Side-chain substitutions in a nanobody designed against a bacterial acyl-CoA thioesterase

The target, a bacterial acyl-CoA thioesterase, had the sequence MAGSVETYRGVAYPWLCDSMGHMNTQFYAMLFDGAGFHFLAMIAPYSELAPRRLGWADVRQTTEYKHEVRGGSLLVITTRLLKVGTSSVTYLHEMRNAESGVLHSTSELVTVLFDLDARKAAPLDAAARARASTLLA

The starting nanobody had the sequence QVQLQESGGGLVQAGGSLRLSCAASGYRVDTYTNGWYRQAPGKEREFVAAIRTSGATNYADSVKGRFTISRDNAKNTVYLQMNSLKPEDTAVYYCAAIDYRSGGKLYWGQGTQVTVSS

Predicted structure:
């Protein structure tokens, strides 16, 4: 899909699955979290944020489960930027079976850039806004 | 070292067309995200168009349908074809490159002036 980038590729290993051979919902959350780390770094790299005492903080997440993931499935997550605010970004993850294309789950997040010392939201700088612009759908 | 050199700017009448070029060195244009931005006097620099490593493109709403970003990997050059130009397209246009594999380093060209007369 135009505007989407790949943020995760992996396998639904047996230890992520329940006794019926289906991936547990807590591991969907784990994989989306990893995809989010990779995606947010594309907007503002952690190497640039850490010296400035800034970080990303999630404020809202909505997850939909559409089709069960069987153990052994090959998975891909793509991420699409939906909105850029003053201090926040809104983005959508889509988890698909890498072979069949079946959409297993979606997760939409709102995440803020956060000043760790002041303990409040911080505005995106010009570089972050420029990077985000190349990612908008 | 990454270097970006824009060319092709100039004066054009409203309704006309212009093609900007960005000659890249120090990297291959299909390995970075490449984009065009513009800045009018007294305004903030704004996004125009981007082409990602996959070849996927995206555009600012104000230029959709009129501008086309493309690249020529053999010439290591990125283009912006601007059609149906309007006076509000008048700005300095900057080429940019973003290396997402090396922490999102952002590189800029020197800019080229585009002036659209009514």
């Amino acid at each position: 899909m135009a505007g989407s980038v790949e943020t995760y590729r992996g396998v639904a290993y047996p230890w992520l699955c329940d006794s019926m051979g289906h991936m547990n919902t807590q591991f969907y959350a784990m994989l989306f979290d990893g995809a989010g780390f990779h995606f947010l770094a594309m907007i503002a790299p952690y190497s640039e944020l850490a010296p400035r005492r800034l970080g990303w903080a999630d404020v809202r997440q909505t997850t939909e489960y559409k089709h069960e993931v069987r153990g052994g499935s090959l998975l891909v997550i793509t991420t699409r930027l939906l909105k850029v605010g003053t201090s926040s970004v809104t983005y959508l993850h889509e988890m698909r079976n890498a072979e069949s294309g079946v959409l297993h789950s979606t997760s939409e997040l709102v995440t803020v850039l956060f000043d760790l010392d002041a303990r409040k939201a911080a505005p995106l700088d010009a570089a972050a806004r420029a990077r985000a612009s190349t990612l908008l759908a | 070292q990454v270097q970006l050199q824009e060319s092709g700017g100039g004066l054009v009448q409203a309704g006309g067309s212009l093609r900007l070029s960005c000659a890249a060195s120090g990297y291959r244009v299909d390995t970075y995200t490449n984009g065009w931005y513009r800045q009018a006097p007294g305004k903030e620099r704004e996004f125009v168009a981007a082409i990602r490593t996959s070849g996927a493109t995206n555009y600012a709403d104000s230029v959709k349908g009129r501008f086309t970003i493309s690249r020529d990997n053999a010439k290591n050059t990125v283009y912006l074809q601007m059609n149906s130009l309007k006076p509000e397209d008048t700005a300095v246009y900057y080429c940019a490159a973003i290396d997402y594999r090396s922490g999102g380093k952002l590189y800029w060209g020197q800019g080229t002036q585009v002036t659209v007369s009514s």

The site comprised target helix residues A41, M42, A127, A130, R131, S133, T134 and L135, and loop residues A2, G3, P45 and L136. Both chains were numbered sequentially, without an antibody numbering scheme. All structures and changes in binding were computed, and none was checked by experiment. Each mutant was made from, and compared with, the running best.

The first mutant carried Y100F in CDR3, where the tyrosine lay against target M42 and hydrogen-bonded to T134 and the backbone of R131. The substitution was predicted to be beneficial and was carried forward. Phenylalanine gave up those hydrogen bonds and packed against M42, R131 and L135, suggesting that this largely nonpolar patch suited a ring without a hydroxyl.

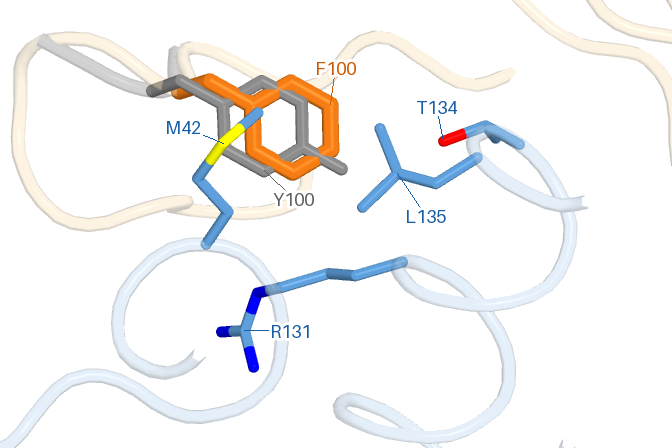
Y100F beside target M42, R131, T134 and L135, with the old side chain gray, the new one orange and target residues blue. Only one of the repeated predictions is pictured each time, with dashes for its possible hydrogen bonds; the description keeps to bonds found in a majority of the models.

R52H replaced a CDR2 arginine that touched target G3 and hydrogen-bonded to the backbone of T134. Computed binding hardly moved, and R52 was retained. Histidine lost G3 but kept the hydrogen bond and rested on T134, while binder N58 gained a bond to the same backbone, perhaps balancing the exchange.

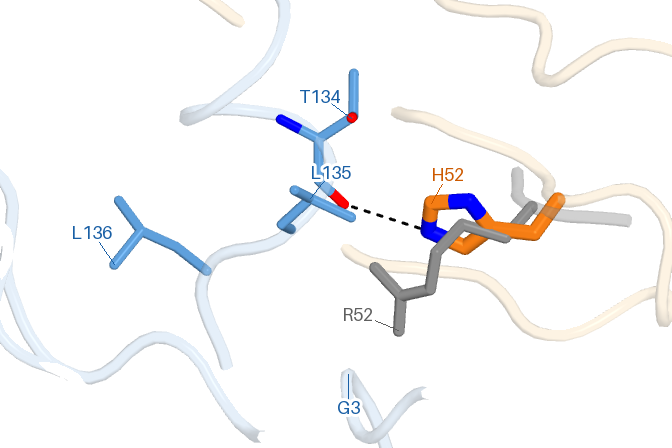
R52H with target G3, T134, L135 and L136.

In CDR1, T33S removed a methyl group from a residue in contact with target T134. Computed binding went down. Serine only grazed T134, and binder F47 lost its contact there, although F100 gained one. The methyl probably helped to enclose the target threonine.

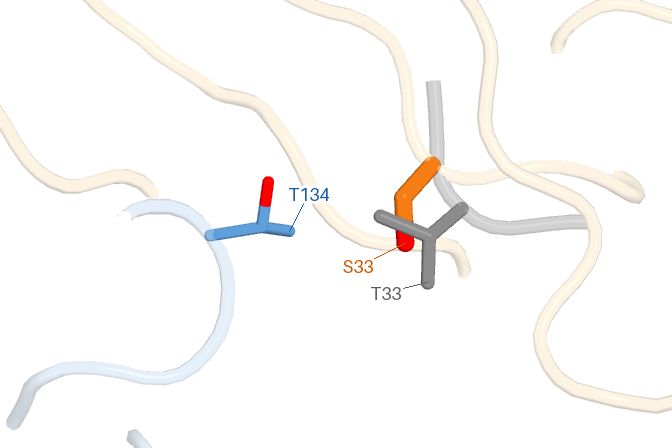
T33S next to target T134.

G104L added a side chain to a CDR3 glycine whose backbone hydrogen-bonded to target R131. It was predicted to be strongly deleterious. Leucine preserved the bond and reached target M42 and P45, so the contacts alone did not explain the loss; the branched side chain may have fitted poorly.

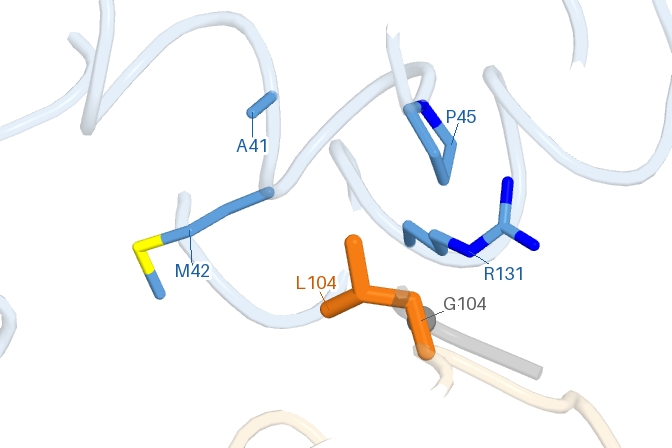
G104L with target A41, M42, P45 and R131.

G104W placed an indole on the same glycine, again at the backbone link to target R131. Predicted binding fell. The link survived, tryptophan lay across target A41, M42 and P45, and binder R52 gained a hydrogen bond to the L135 backbone. These additions apparently did not repay the cost of accommodating the ring.

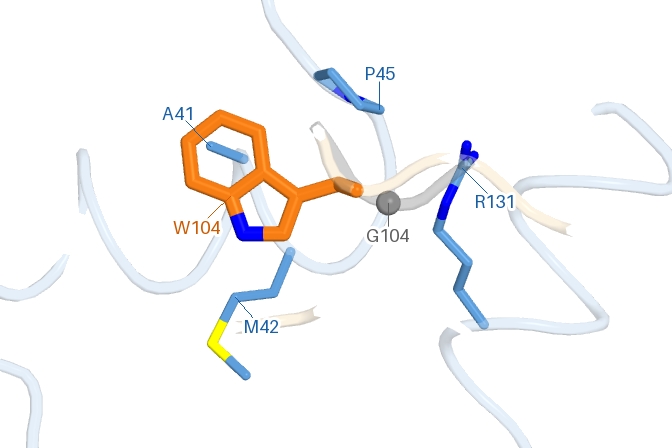
G104W with target A41, M42, P45 and R131.

G104A gave that R131-bonded glycine a methyl group. Computed binding went up, and the mutant became the running best. Alanine kept the hydrogen bond and packed against target M42 and R131, while binder W108 picked up contact with A130. A methyl plausibly filled a small gap without crowding it, and may also have stiffened the loop.

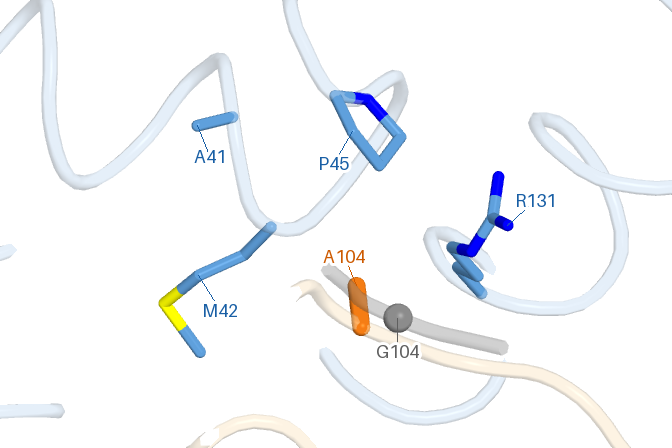
G104A with target A41, M42, P45 and R131.

Further along CDR3, L106Y exchanged a leucine that rested on target A127. The predicted effect was severely deleterious. No reliable pose emerged for the mutant, so its contacts were unknown, but a longer, rigid tyrosine may have been hard to fit against the helix.

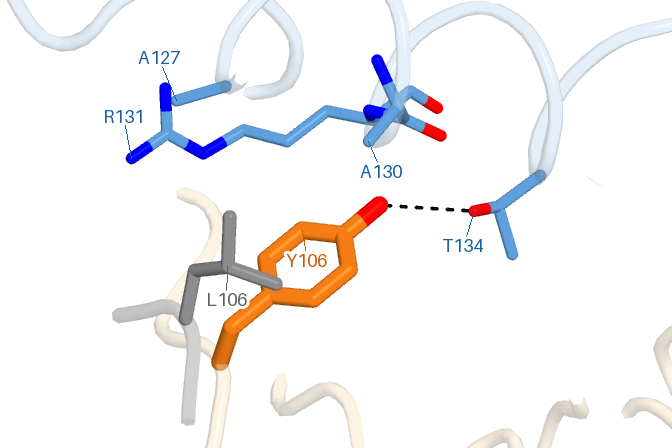
L106Y near target A127, A130, R131 and T134.

R28T altered a CDR1 arginine that had no consistent contact with the target. The change was predicted to be neutral and was not kept. Threonine likewise formed no lasting contact, as expected for a position outside the interface.

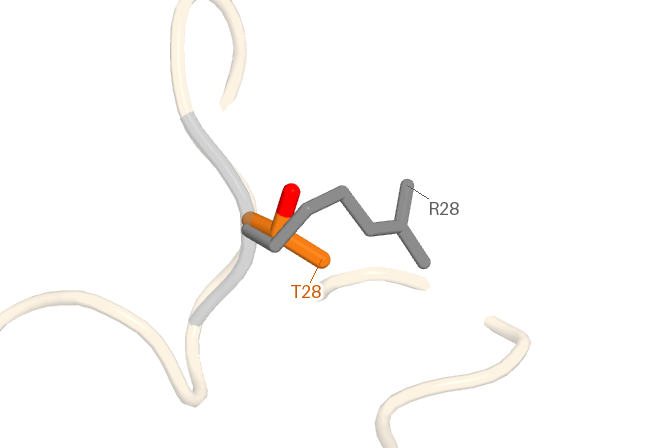
R28T, with no target residue near enough to draw.

I98E introduced a negative charge in CDR3, where isoleucine packed against target R131. Computed binding dropped sharply, and the complex could not be modelled with confidence. Although glutamate can pair with arginine, the isoleucine probably covered the nonpolar stem of R131, where a carboxylate would be costly to bury.

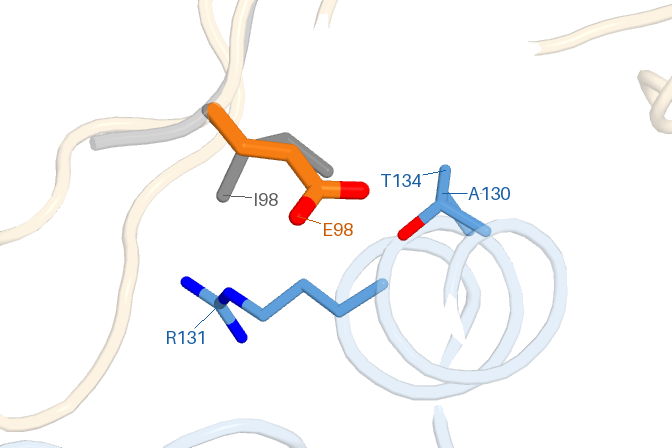
I98E, overlaid on the earlier design's pose, with target A130, R131 and T134.

D30S removed a negative charge from another CDR1 position that made no steady contact with the target. Predicted binding stayed about level, and D30 remained. Serine also failed to engage the target, which suggested that this charge mattered little.

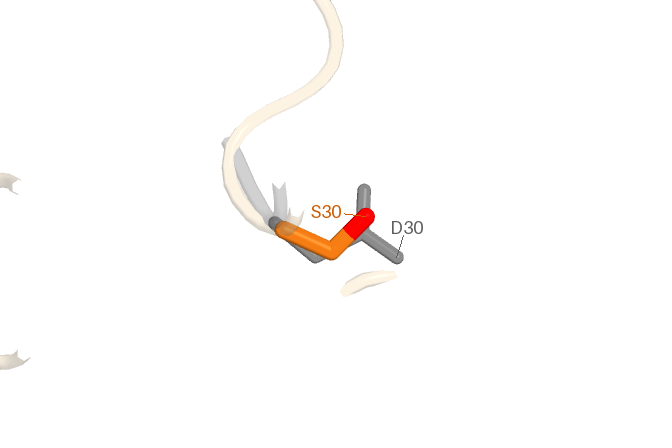
D30S, with no target residue close enough to show.

A104Q lengthened the alanine that touched target M42 and R131 and bonded to R131 through its backbone. This was predicted to be deleterious. Glutamine held those interactions and extended to A41 and P45, but, as with leucine and tryptophan, the longer reach brought no benefit. Its amide also found no hydrogen-bond partner on the target.

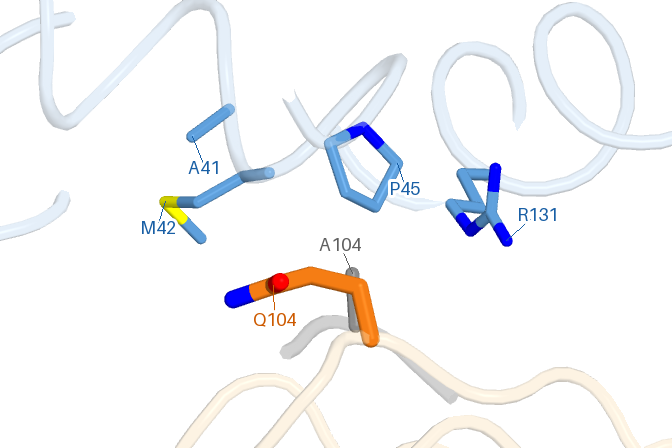
A104Q with target A41, M42, P45 and R131.

With I98R, the isoleucine lying on target R131 became positively charged. A large fall in computed binding followed, with no dependable pose. Repulsion from R131 was possible, but since both charges had fared badly, the loss of a compact hydrophobic side chain was the simpler inference.

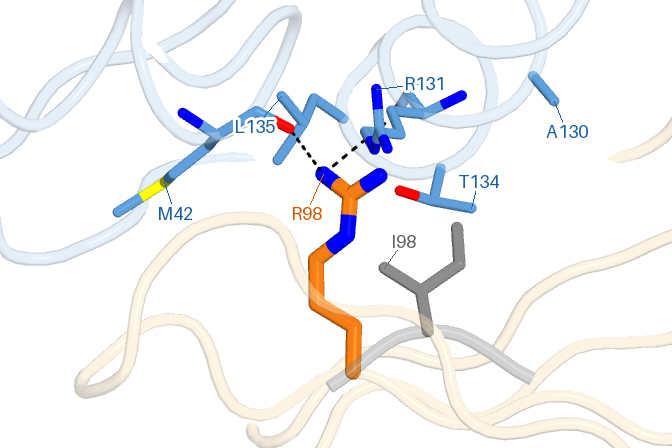
I98R among target M42, A130, R131, T134 and L135.

I98V shortened the same R131-contacting isoleucine by one carbon. Computed binding went down. Valine scarcely reached the arginine, suggesting that the position needed the length of isoleucine as well as its hydrophobicity.

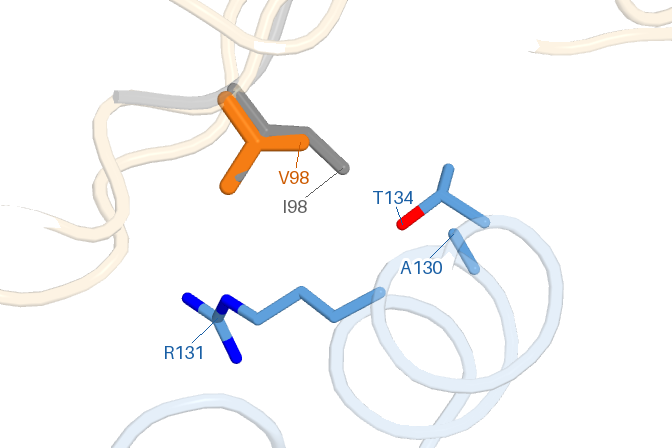
I98V with target A130, R131 and T134.

A104Y put a phenol ring in place of the methyl that sat against target M42 and R131. The prediction was for weaker binding. Tyrosine retained the backbone hydrogen bond and covered A41, M42 and P45, and binder R52 gained a bond to the G3 backbone, but packing against R131 disappeared. The position seemed to favor a small side chain, although size alone did not explain why leucine had fared worse than tryptophan.

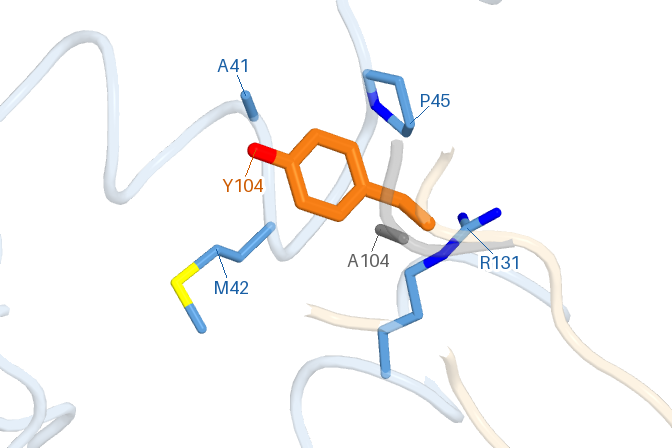
A104Y with target A41, M42, P45 and R131.

F100M substituted a flexible chain for the ring that contacted target M42, R131 and L135. It was predicted to be highly deleterious, and the mutant could not be placed reliably on the target. Because tyrosine and phenylalanine had both supported a defined interface, the flat, rigid ring was probably important beyond its hydrophobicity.

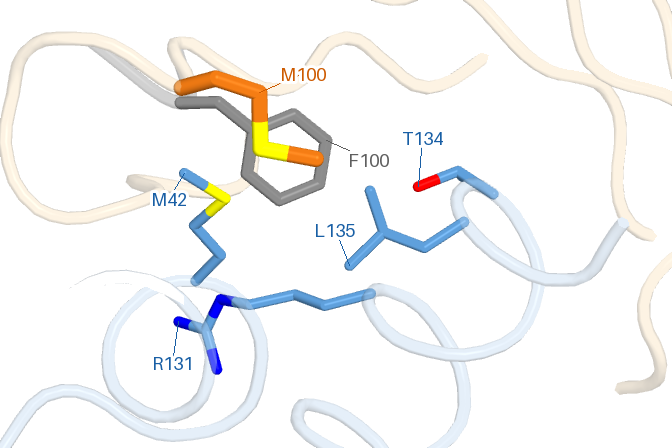
F100M with target M42, R131, T134 and L135.

In CDR2, N58D changed an asparagine that hydrogen-bonded to the backbone of target S133. Computed binding fell steeply. Aspartate lost the bond and merely brushed target A2, T134 and L136, while binder A104 gained contact with P45. The amide had probably donated a hydrogen to a backbone carbonyl, which a carboxylate could not do.

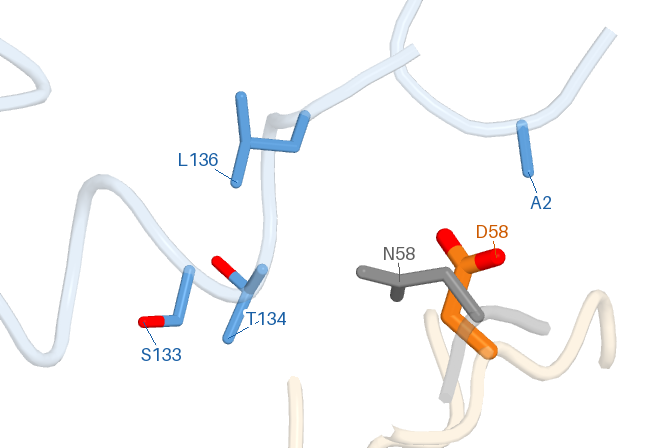
N58D with target A2, S133, T134 and L136.

A50F enlarged a CDR2 alanine that sat against target T134. The substitution was predicted to be strongly deleterious. Phenylalanine still touched T134, as binder F100 now did, but binder F47 lost T134 and R52 lost G3. The ring appeared to disturb its neighbors in a confined space.

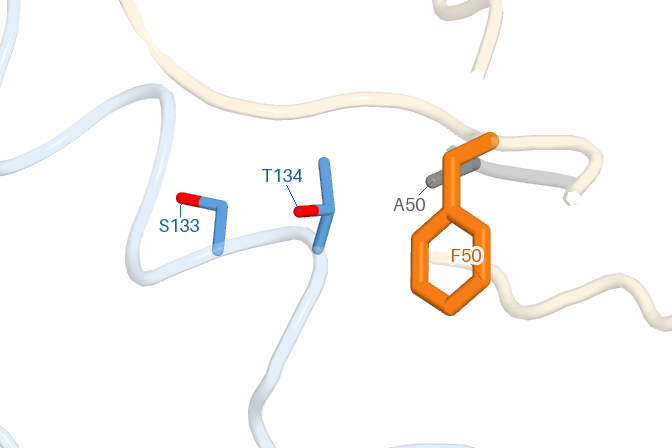
A50F beside target S133 and T134.

A50S added a hydroxyl to that same alanine beside target T134. The predicted effect was neutral, and alanine was kept. Serine maintained the contact, although binder R52 lost its hydrogen bond to the T134 backbone. Small size apparently mattered more here than polarity.

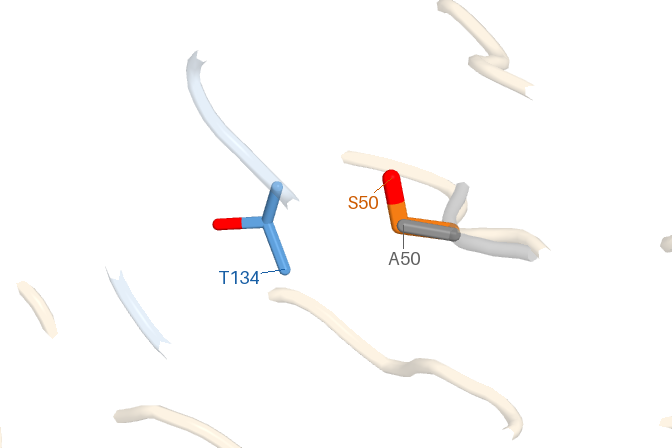
A50S beside target T134.

The best design overall was Y100F+G104A. It was predicted to bind far better than the starting nanobody, although its modelled interface was only moderately certain. Its sequence was QVQLQESGGGLVQAGGSLRLSCAASGYRVDTYTNGWYRQAPGKEREFVAAIRTSGATNYADSVKGRFTISRDNAKNTVYLQMNSLKPEDTAVYYCAAIDFRSGAKLYWGQGTQVTVSS

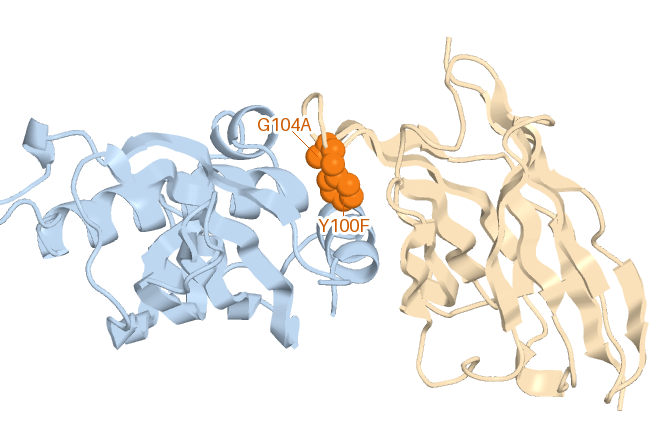
The final complex, with the target pale blue, the binder pale orange and side chains that differ from the start as orange spheres.

Taken together, the predictions favored close, mostly nonpolar packing along the target helix from A127 to L135 and against M42. Around target R131, they favored a full-length isoleucine at binder position 98, a phenylalanine ring at 100 and an alanine at 104 with its backbone hydrogen bond intact, along with leucine at 106 against A127. Around target T134, they favored threonine at 33, a small residue at 50, and the amide of N58 bonded to the neighboring S133 backbone. Position 52 accepted arginine or histidine, and the substitutions at 28 and 30 made little difference. Framework residues Y37, F47 and W108 also lined the interface but were not varied.

The predictions argued against charge at 98, aspartate at 58, trimming the side chains at 33 or 98, and replacing the ring at 100 with methionine. They also disfavored bulky residues at 50 and 104 and tyrosine at 106. A snug fit to this target appeared to count for more than reaching additional residues on its surface.